The target was a DUF1638 domain-containing protein from Sporomusa, or possibly one domain of it. The binding site included helices carrying H42, V43, L45, F126, F127 and much of the stretch from V136 to F144, along with loops bearing K71, P74, N92, W131 and D146.

Target sequence: MKVCFLGCGIFQLELDKVIAEFEQEQLFDCEFSTVYLPLRVHVDLKKLQEKLIEALTAVQADKVILLFGEKCHPLFYEFLQGYELVRLQGANCWEIFLGELLPDGQARNPKTFYMTSSWLVRWREFFDPGWGVDDVAMRQAFAFYDTIVLVDTGVCDITDEAVLEFFEYAQVPIEIEAGDLTLFKNNMMAAVREALGAN

The binder was a 121-residue nanobody, numbered here sequentially along its chain, as is the target.

Starting sequence: DVQLQESGGGSVQAGGSLTLSCTASGLDLGSVNTGWYRQAPGKERELIATINPRGDTIYKDSVQGRFIITRDNTGDNTKSTVTLQMNRLKPEDTAVYYCNTLNLYYLFSTWGQGTRVTVSS

Co-folded model of the target and the binder:
Amino acid sequence: MKVCFLGCGIFQLELDKVIAEFEQEQLFDCEFSTVYLPLRVHVDLKKLQEKLIEALTAVQADKVILLFGEKCHPLFYEFLQGYELVRLQGANCWEIFLGELLPDGQARNPKTFYMTSSWLVRWREFFDPGWGVDDVAMRQAFAFYDTIVLVDTGVCDITDEAVLEFFEYAQVPIEIEAGDLTLFKNNMMAAVREALGAN
Amino acid sequence: DVQLQESGGGSVQAGGSLTLSCTASGLDLGSVNTGWYRQAPGKERELIATINPRGDTIYKDSVQGRFIITRDNTGDNTKSTVTLQMNRLKPEDTAVYYCNTLNLYYLFSTWGQGTRVTVSS
């Protein structure tokens, strides 16, 4: 049985590591593949719909796990209705990595913007050459947040230079937290179990 | 489809007023940041006004005191409208005006097709 993870490339570093662990530990009796869309595709709603449908039509797998938060497109429910897809737990990208709630079950602060170490090294792929959106408009959007929490998932280096460059762009204080891939891996394992019919 | 539609463009004499509207299908404009941009012939597109979900606004200096961005949230998410009231128009305001939306929580942006404004001297 072939199981394909298909969606946003922001997950690539973490997911490649998690898939390697699944194979090394022999957790699942299936063959894994991945299809990553360019990060730029995520941010343009019309292009996202077009490219996602194109990729879903071309994919050669028995089961497909969709690598997008539930609300990364406001019309996912409508235009994906004819596809048999396994969805991940999480409304957006960082909830997929970190879970909706804090580890103790309390709600996260809505004025906190979460990102992972992969996001920090690839943020220009989302925003540069830009959504065509002016830096003033982007900073107004970031100004909703009191704090950016950067979670170090351990898959790439966080440098002071990269942190300062993103701070100059977003103009929001950045706090770095140690993290891991436990919740992300559990989310992926649950999705694979659903794809295999083992729920 | 998520689509933005601008309306209200046209021709006006210098000193006149126009009101542009931006409406959306498949998206609640009350839940996203909305910006008005313009592009004059031979020039780069420039941001002129923005409004966030809480109603905070920012204006480019060249339109300060003349343009007013507002959002009407009296309906449900499919009925929100963002407007740009343009007063004391000058020939320099001649451009195609575009509506843009931006949401950082879900990481999306989208653009309308534009509406033409011509200001005659």

All structures and binding effects below are computed estimates that only experiments could confirm. A script chose the binder mutations, and each mutant was built from and compared with the incumbent, the best design so far.

After G26D in CDR1 and N103L and Y106M in CDR3, predicted binding fell sharply. G26 and N103 had only grazed the target, whereas Y106 had rested against its K71, A91 and N92. Losing that aromatic ring was a plausible cause, but the mutant had no reliable modelled pose to inspect.

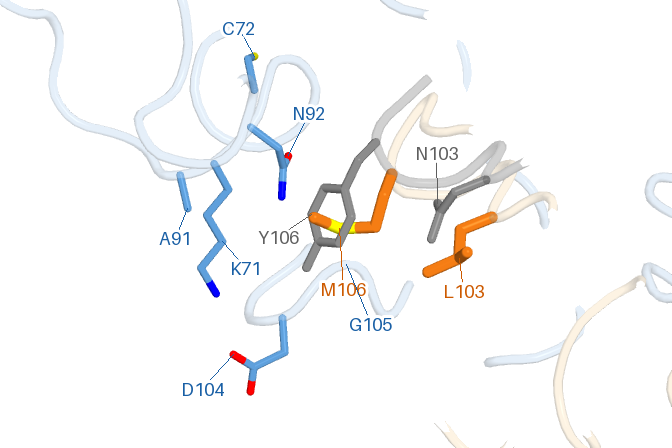
Y106M and N103L near the target's K71, C72, A91 and N92, with old side chains in gray, new ones in orange and target residues in blue. Dashes in these pictures mark polar contacts in a single prediction; the text follows the consensus of the predictions, so the two can differ.

F108V and S109H, neighbours in CDR3, were expected to weaken the complex. F108 had covered the target's L45 and P74, but the smaller valine reached only L45. H109 gained contacts around the target's V43 while giving up W131, and the binder's L107 lost its backbone hydrogen bond to the target's H42. The starting design stayed.

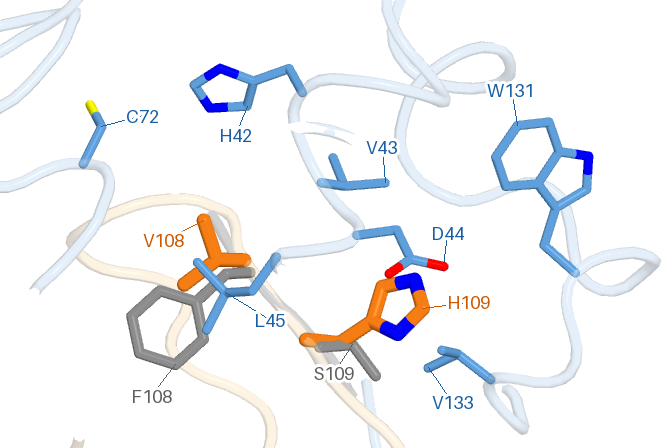
S109H and F108V beside the target's V43, D44, L45 and W131.

The Y105R and L107A mutant kept roughly the same predicted affinity and was not adopted. R105 lost tyrosine's contacts with the target's W94 and E95, and A107 touched less of the aromatic cluster around the target's F126. Both retained their backbone hydrogen bonds, to the target's N92 and H42 respectively, which may explain the tolerance.

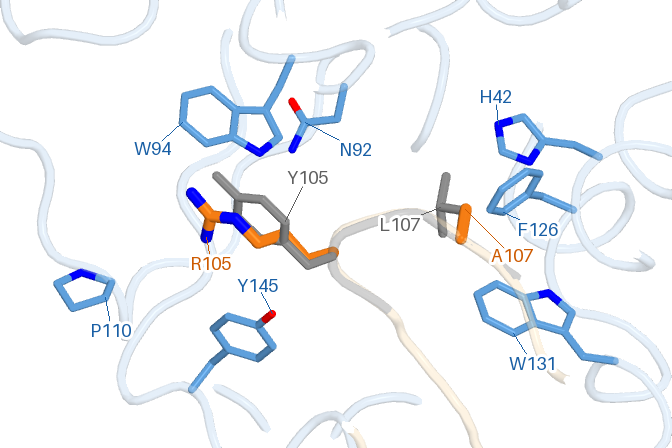
L107A and Y105R with the target's H42, N92, W94, F126 and W131.

With N52L in CDR2 and Y106L in CDR3, the modelled binder engaged the target far less strongly than the incumbent did. No dependable pose emerged. N52 had only skimmed the target's Q140, so suspicion again fell on replacing Y106, whose flat ring and hydroxyl leucine cannot mimic.

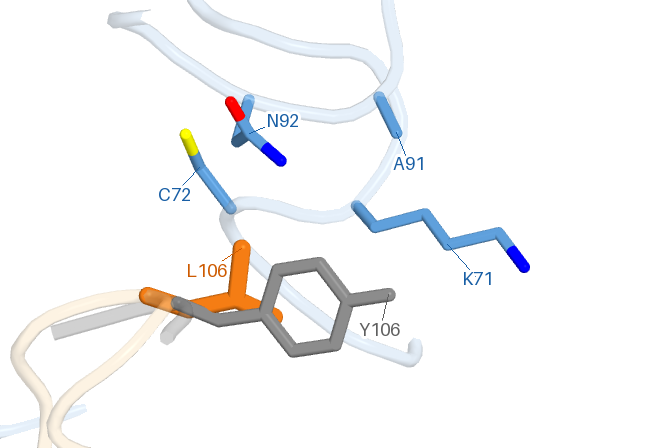
Y106L next to the target's K71, C72, A91 and N92.

Bearing L102V and Y105G in CDR3, the binder was predicted to bind more strongly and became the incumbent. V102 kept leucine's contacts with the target's W131, M138 and A141 and added V133. G105 held the backbone bond to the target's N92 with no side chain at all. In CDR2, N52 gained a hydrogen bond to the target's Q140 backbone and P53 met its F144, though T50 lost its bond to Q140. Less bulk in CDR3 may have let the binder settle differently.

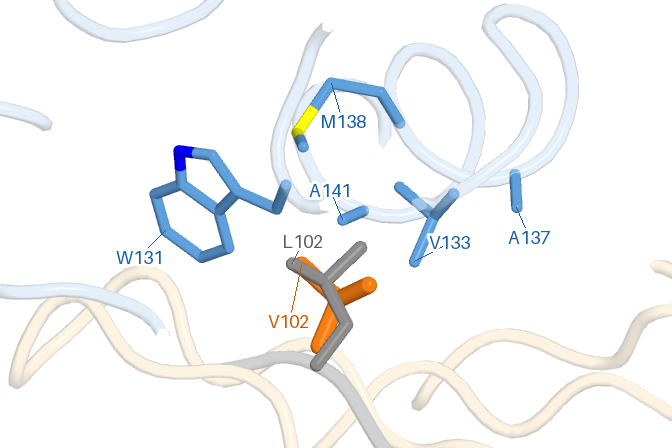
L102V among the target's W131, V133, M138 and A141.

Set against this incumbent, R54S, N100R and N103D came out far worse in the prediction. In CDR2, R54 had formed a salt bridge with the target's D146 and bonded to the backbone of its A143 and F144, despite the like charge of its K111 nearby. Serine was too short to do the same. In CDR3, R100 gained a bond to the target's W131 backbone and D103 made no lasting contact, while framework residue Y37 let go of the target's D134.

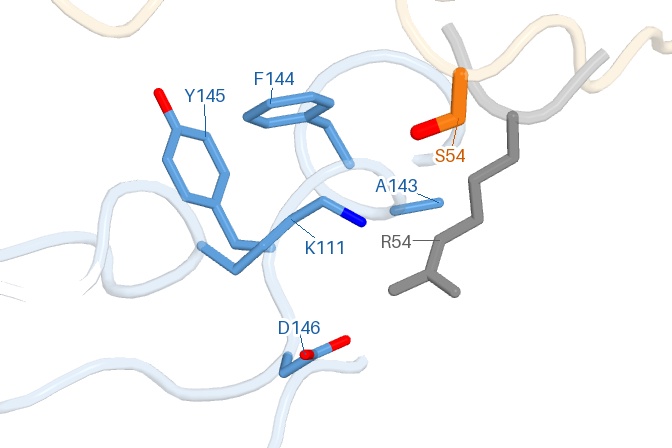
R54S facing the target's K111, A143, F144 and D146.

After L107I and F108Y in CDR3, predicted binding was about unchanged, and the incumbent stayed. I107 traded the target's W131 for its H42 and F113, while Y108 kept the target's V43 and L45 and added P74. Both mutations largely preserved the size and character of the side chain.

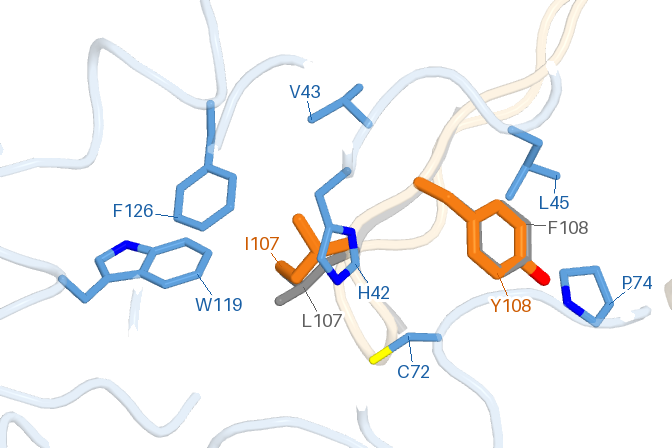
L107I and F108Y with the target's H42, V43, L45, P74 and F126.

R54F and Y106D were expected to weaken the complex greatly. F54 still leaned on the target's F144 but could offer neither arginine's salt bridge nor its hydrogen bonds. D106 only brushed the target's H42 and N92, leaving the tyrosine's packing unreplaced. Either loss could have been costly.

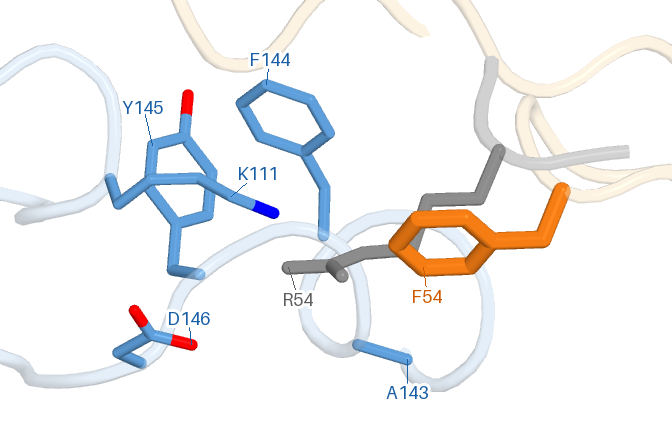
R54F near the target's K111, F144 and D146.

The T50D and N52S mutant, altered in CDR2, held about the same computed affinity and was set aside. D50 added a hydrogen bond to the target's Q140 and contact with its A137, whereas S52 lost asparagine's bond to the Q140 backbone. The gain and loss may have cancelled.

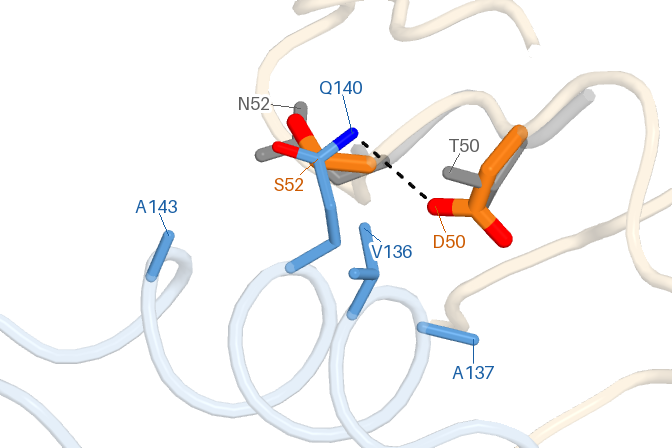
T50D and N52S beside the target's A137 and Q140.

With D56S in CDR2 and V102R and L107W in CDR3, the modelled binder held the target much less strongly than the incumbent did. S56 and W107 kept their backbone bonds. R102 bonded to the backbone of the target's W131 and G132, but of valine's hydrophobic partners it packed only against M138. The binder's Y37 and L47 also left the target's D134. A long, charged side chain probably fitted this nonpolar patch poorly, though tryptophan's bulk may have contributed.

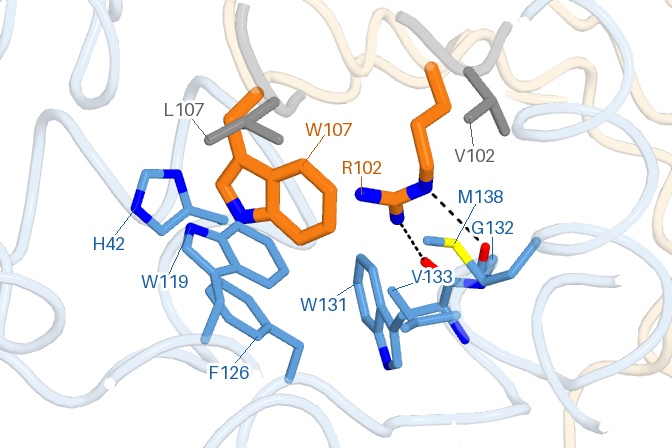
L107W and V102R among the target's H42, F126, W131, G132 and M138.

Carrying T50D, L107I and F108Y together, the binder was predicted to bind more strongly and took over as incumbent. D50 again bonded to the target's Q140, this time with the binder's N52 intact. I107 lay against the target's H42, F113 and F126, and Y108 spanned its V43, L45 and P74. Since the CDR3 pair alone had made little difference, T50D appeared to tip the balance in this combination, perhaps because a carboxylate readily accepts a hydrogen bond from glutamine's amide.

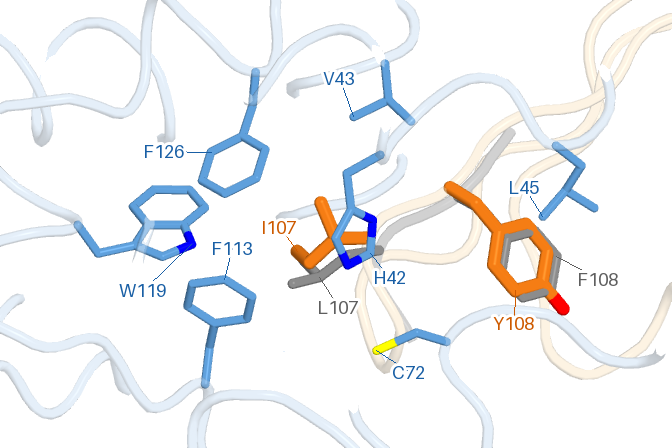
L107I and F108Y against the target's H42, V43, L45, F113 and F126.

Compared with that design, G26M, I58Q and V102L fared far worse in the prediction. M26 reached the target's L75, and Q58 in CDR2 swapped packing on the target's V136 for a bond to its backbone. The restored L102 lost the target's V133. Meanwhile N33, in CDR1, lost its bonds to the backbone of the target's A137 and A141, suggesting a disturbed fit along that helix.

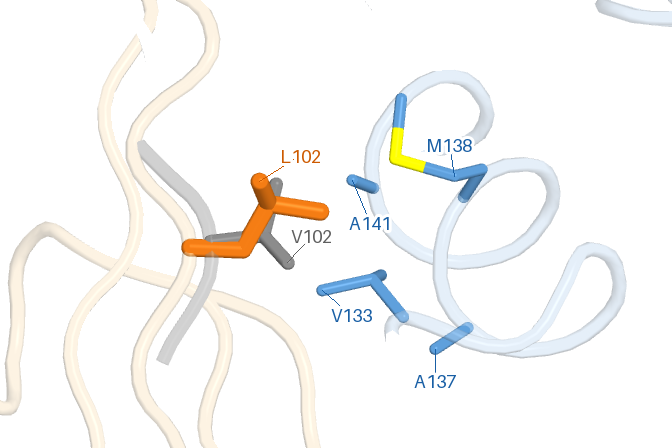
V102L with the target's V133, A137, M138 and A141.

Following I58V and G105E, predicted binding improved, and both mutations were carried forward. V58 touched the target's V136 and Q140 just as isoleucine had, and E105 made the same backbone bond to the target's N92 as glycine. The binder's N33 even lost its bond to the target's A141, so the contacts did not explain the gain.

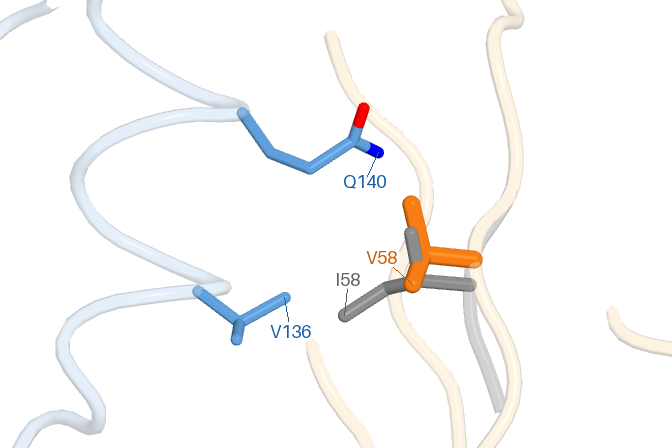
I58V beside the target's V136 and Q140.

E105G and Y106G were expected to leave the complex much weaker. G106 scarcely reached the target's K71 and C72, G105 switched its backbone bond from the target's N92 to its Y145, and I107 lost its bond to the target's H42. Glycine at 105 had been acceptable earlier, which pointed to the missing Y106, although consecutive glycines could also have loosened the loop.

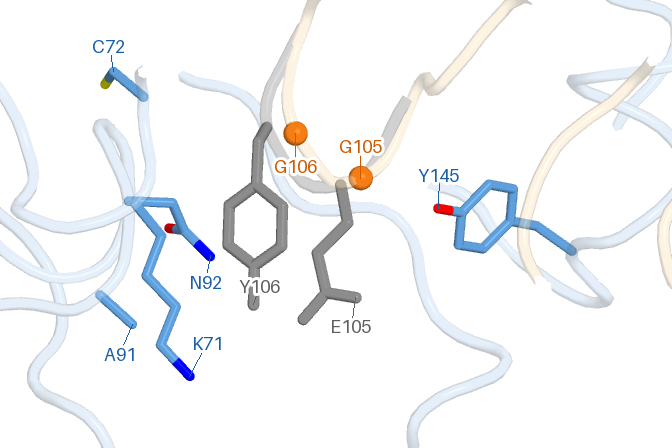
Y106G and E105G near the target's K71, C72, N92 and Y145.

The D50W and D56S mutant lost a great deal of predicted affinity. W50 still touched the target's A137 and Q140 but lacked aspartate's hydrogen bond, while S56 added a bond to Q140. The binder's N33 and R54 lost bonds to the backbone of the same target helix, as though the large indole had crowded its neighbours. Both mutations also removed a negative charge.

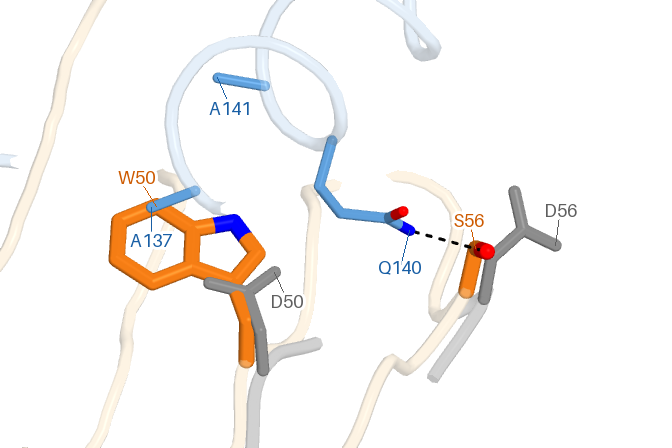
D50W and D56S with the target's A137, Q140 and A141.

With R54K, L104I and Y108F, the modelled binder engaged the target less strongly than the incumbent did. K54 kept the positive charge but lost the salt bridge to the target's D146 and the bond to its F144 backbone. In CDR3, I104 kept the target's F113, A141, F142 and Y145 but dropped F127, and F108 lost the target's V43. Even these conservative changes seemed to add up.

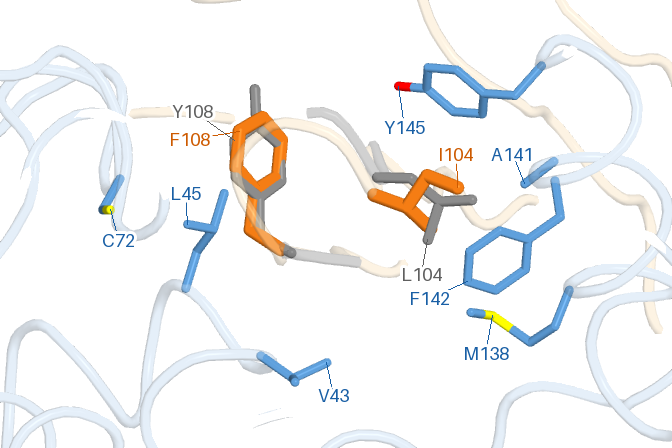
L104I and Y108F among the target's V43, L45, A141, F142 and Y145.

Bearing N33I and D56L, the binder was predicted to bind far less strongly. L56 preserved the backbone bond to the target's Q140. I33 packed along the same helix but could not replace asparagine's hydrogen bond to the target's A137 backbone, a likely cost of putting hydrocarbon where an amide had been.

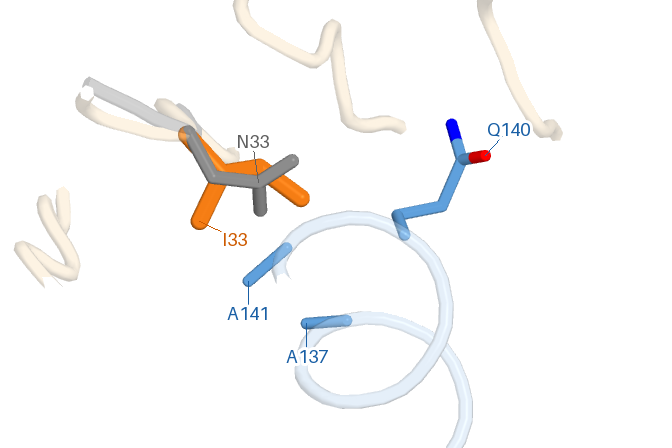
N33I against the target's A137, Q140 and A141.

Relative to the incumbent, N33L, Y108N and S109W were computed to be far worse. L33 likewise lacked the bond to the target's A137, and N108 no longer reached the target's P74. W109 spread across the target's F127, W131, V133 and M138, but the binder's N52 and D56 lost contacts with the target's Q140. Extra packing in one place apparently did not offset the losses elsewhere.

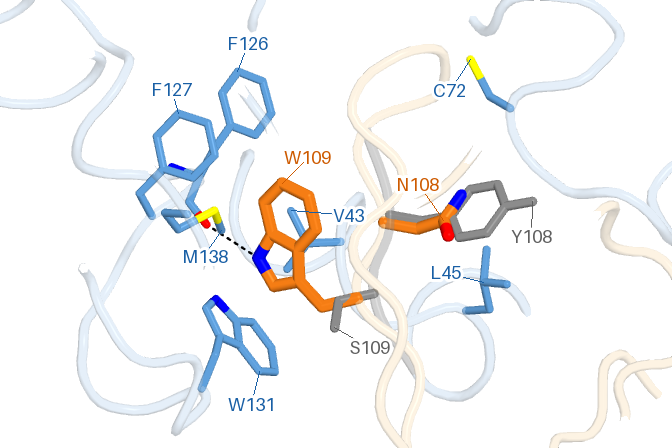
S109W and Y108N with the target's V43, L45, F127, W131 and M138.

The best design overall was the incumbent established by I58V and G105E. It differed from the start by T50D, I58V, L102V, Y105E, L107I and F108Y, and was predicted to bind far better, with a confidently modelled interface.

Final sequence: DVQLQESGGGSVQAGGSLTLSCTASGLDLGSVNTGWYRQAPGKERELIADINPRGDTVYKDSVQGRFIITRDNTGDNTKSTVTLQMNRLKPEDTAVYYCNTVNLEYIYSTWGQGTRVTVSS

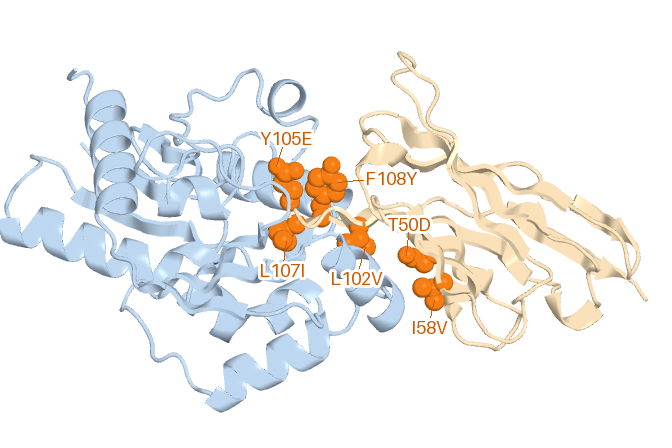
The final complex, with the target in pale blue, the binder in pale orange and side chains that differ from the start as orange spheres.

Because mutations came in groups, lessons about single positions remain inferences. Along the target's helix from V136 to F144, the predictions favored compact polar residues on the binder: asparagine at 33 and 52 to bond with the backbone, and aspartate at 50 for the Q140 side chain. They also favored valine at 58 against the target's V136, and arginine at 54 to reach its D146.

In CDR3, the predictions favored modest aliphatic side chains against the target's nonpolar patches, with valine at 102, leucine at 104 and isoleucine at 107. Aromatic rings were preferred at 106, against the target's K71, A91 and N92, and at 108, over its L45 and P74. Position 105 bonded through its backbone and tolerated varied side chains, with glutamate in the best design.

Every mutant that replaced Y106 or R54, made position 33 hydrophobic, or put tryptophan at 50, 107 or 109 was predicted to bind worse. Those are the changes to avoid, along with arginine at 102 and any extra bulk that costs hydrogen bonds around the target's Q140.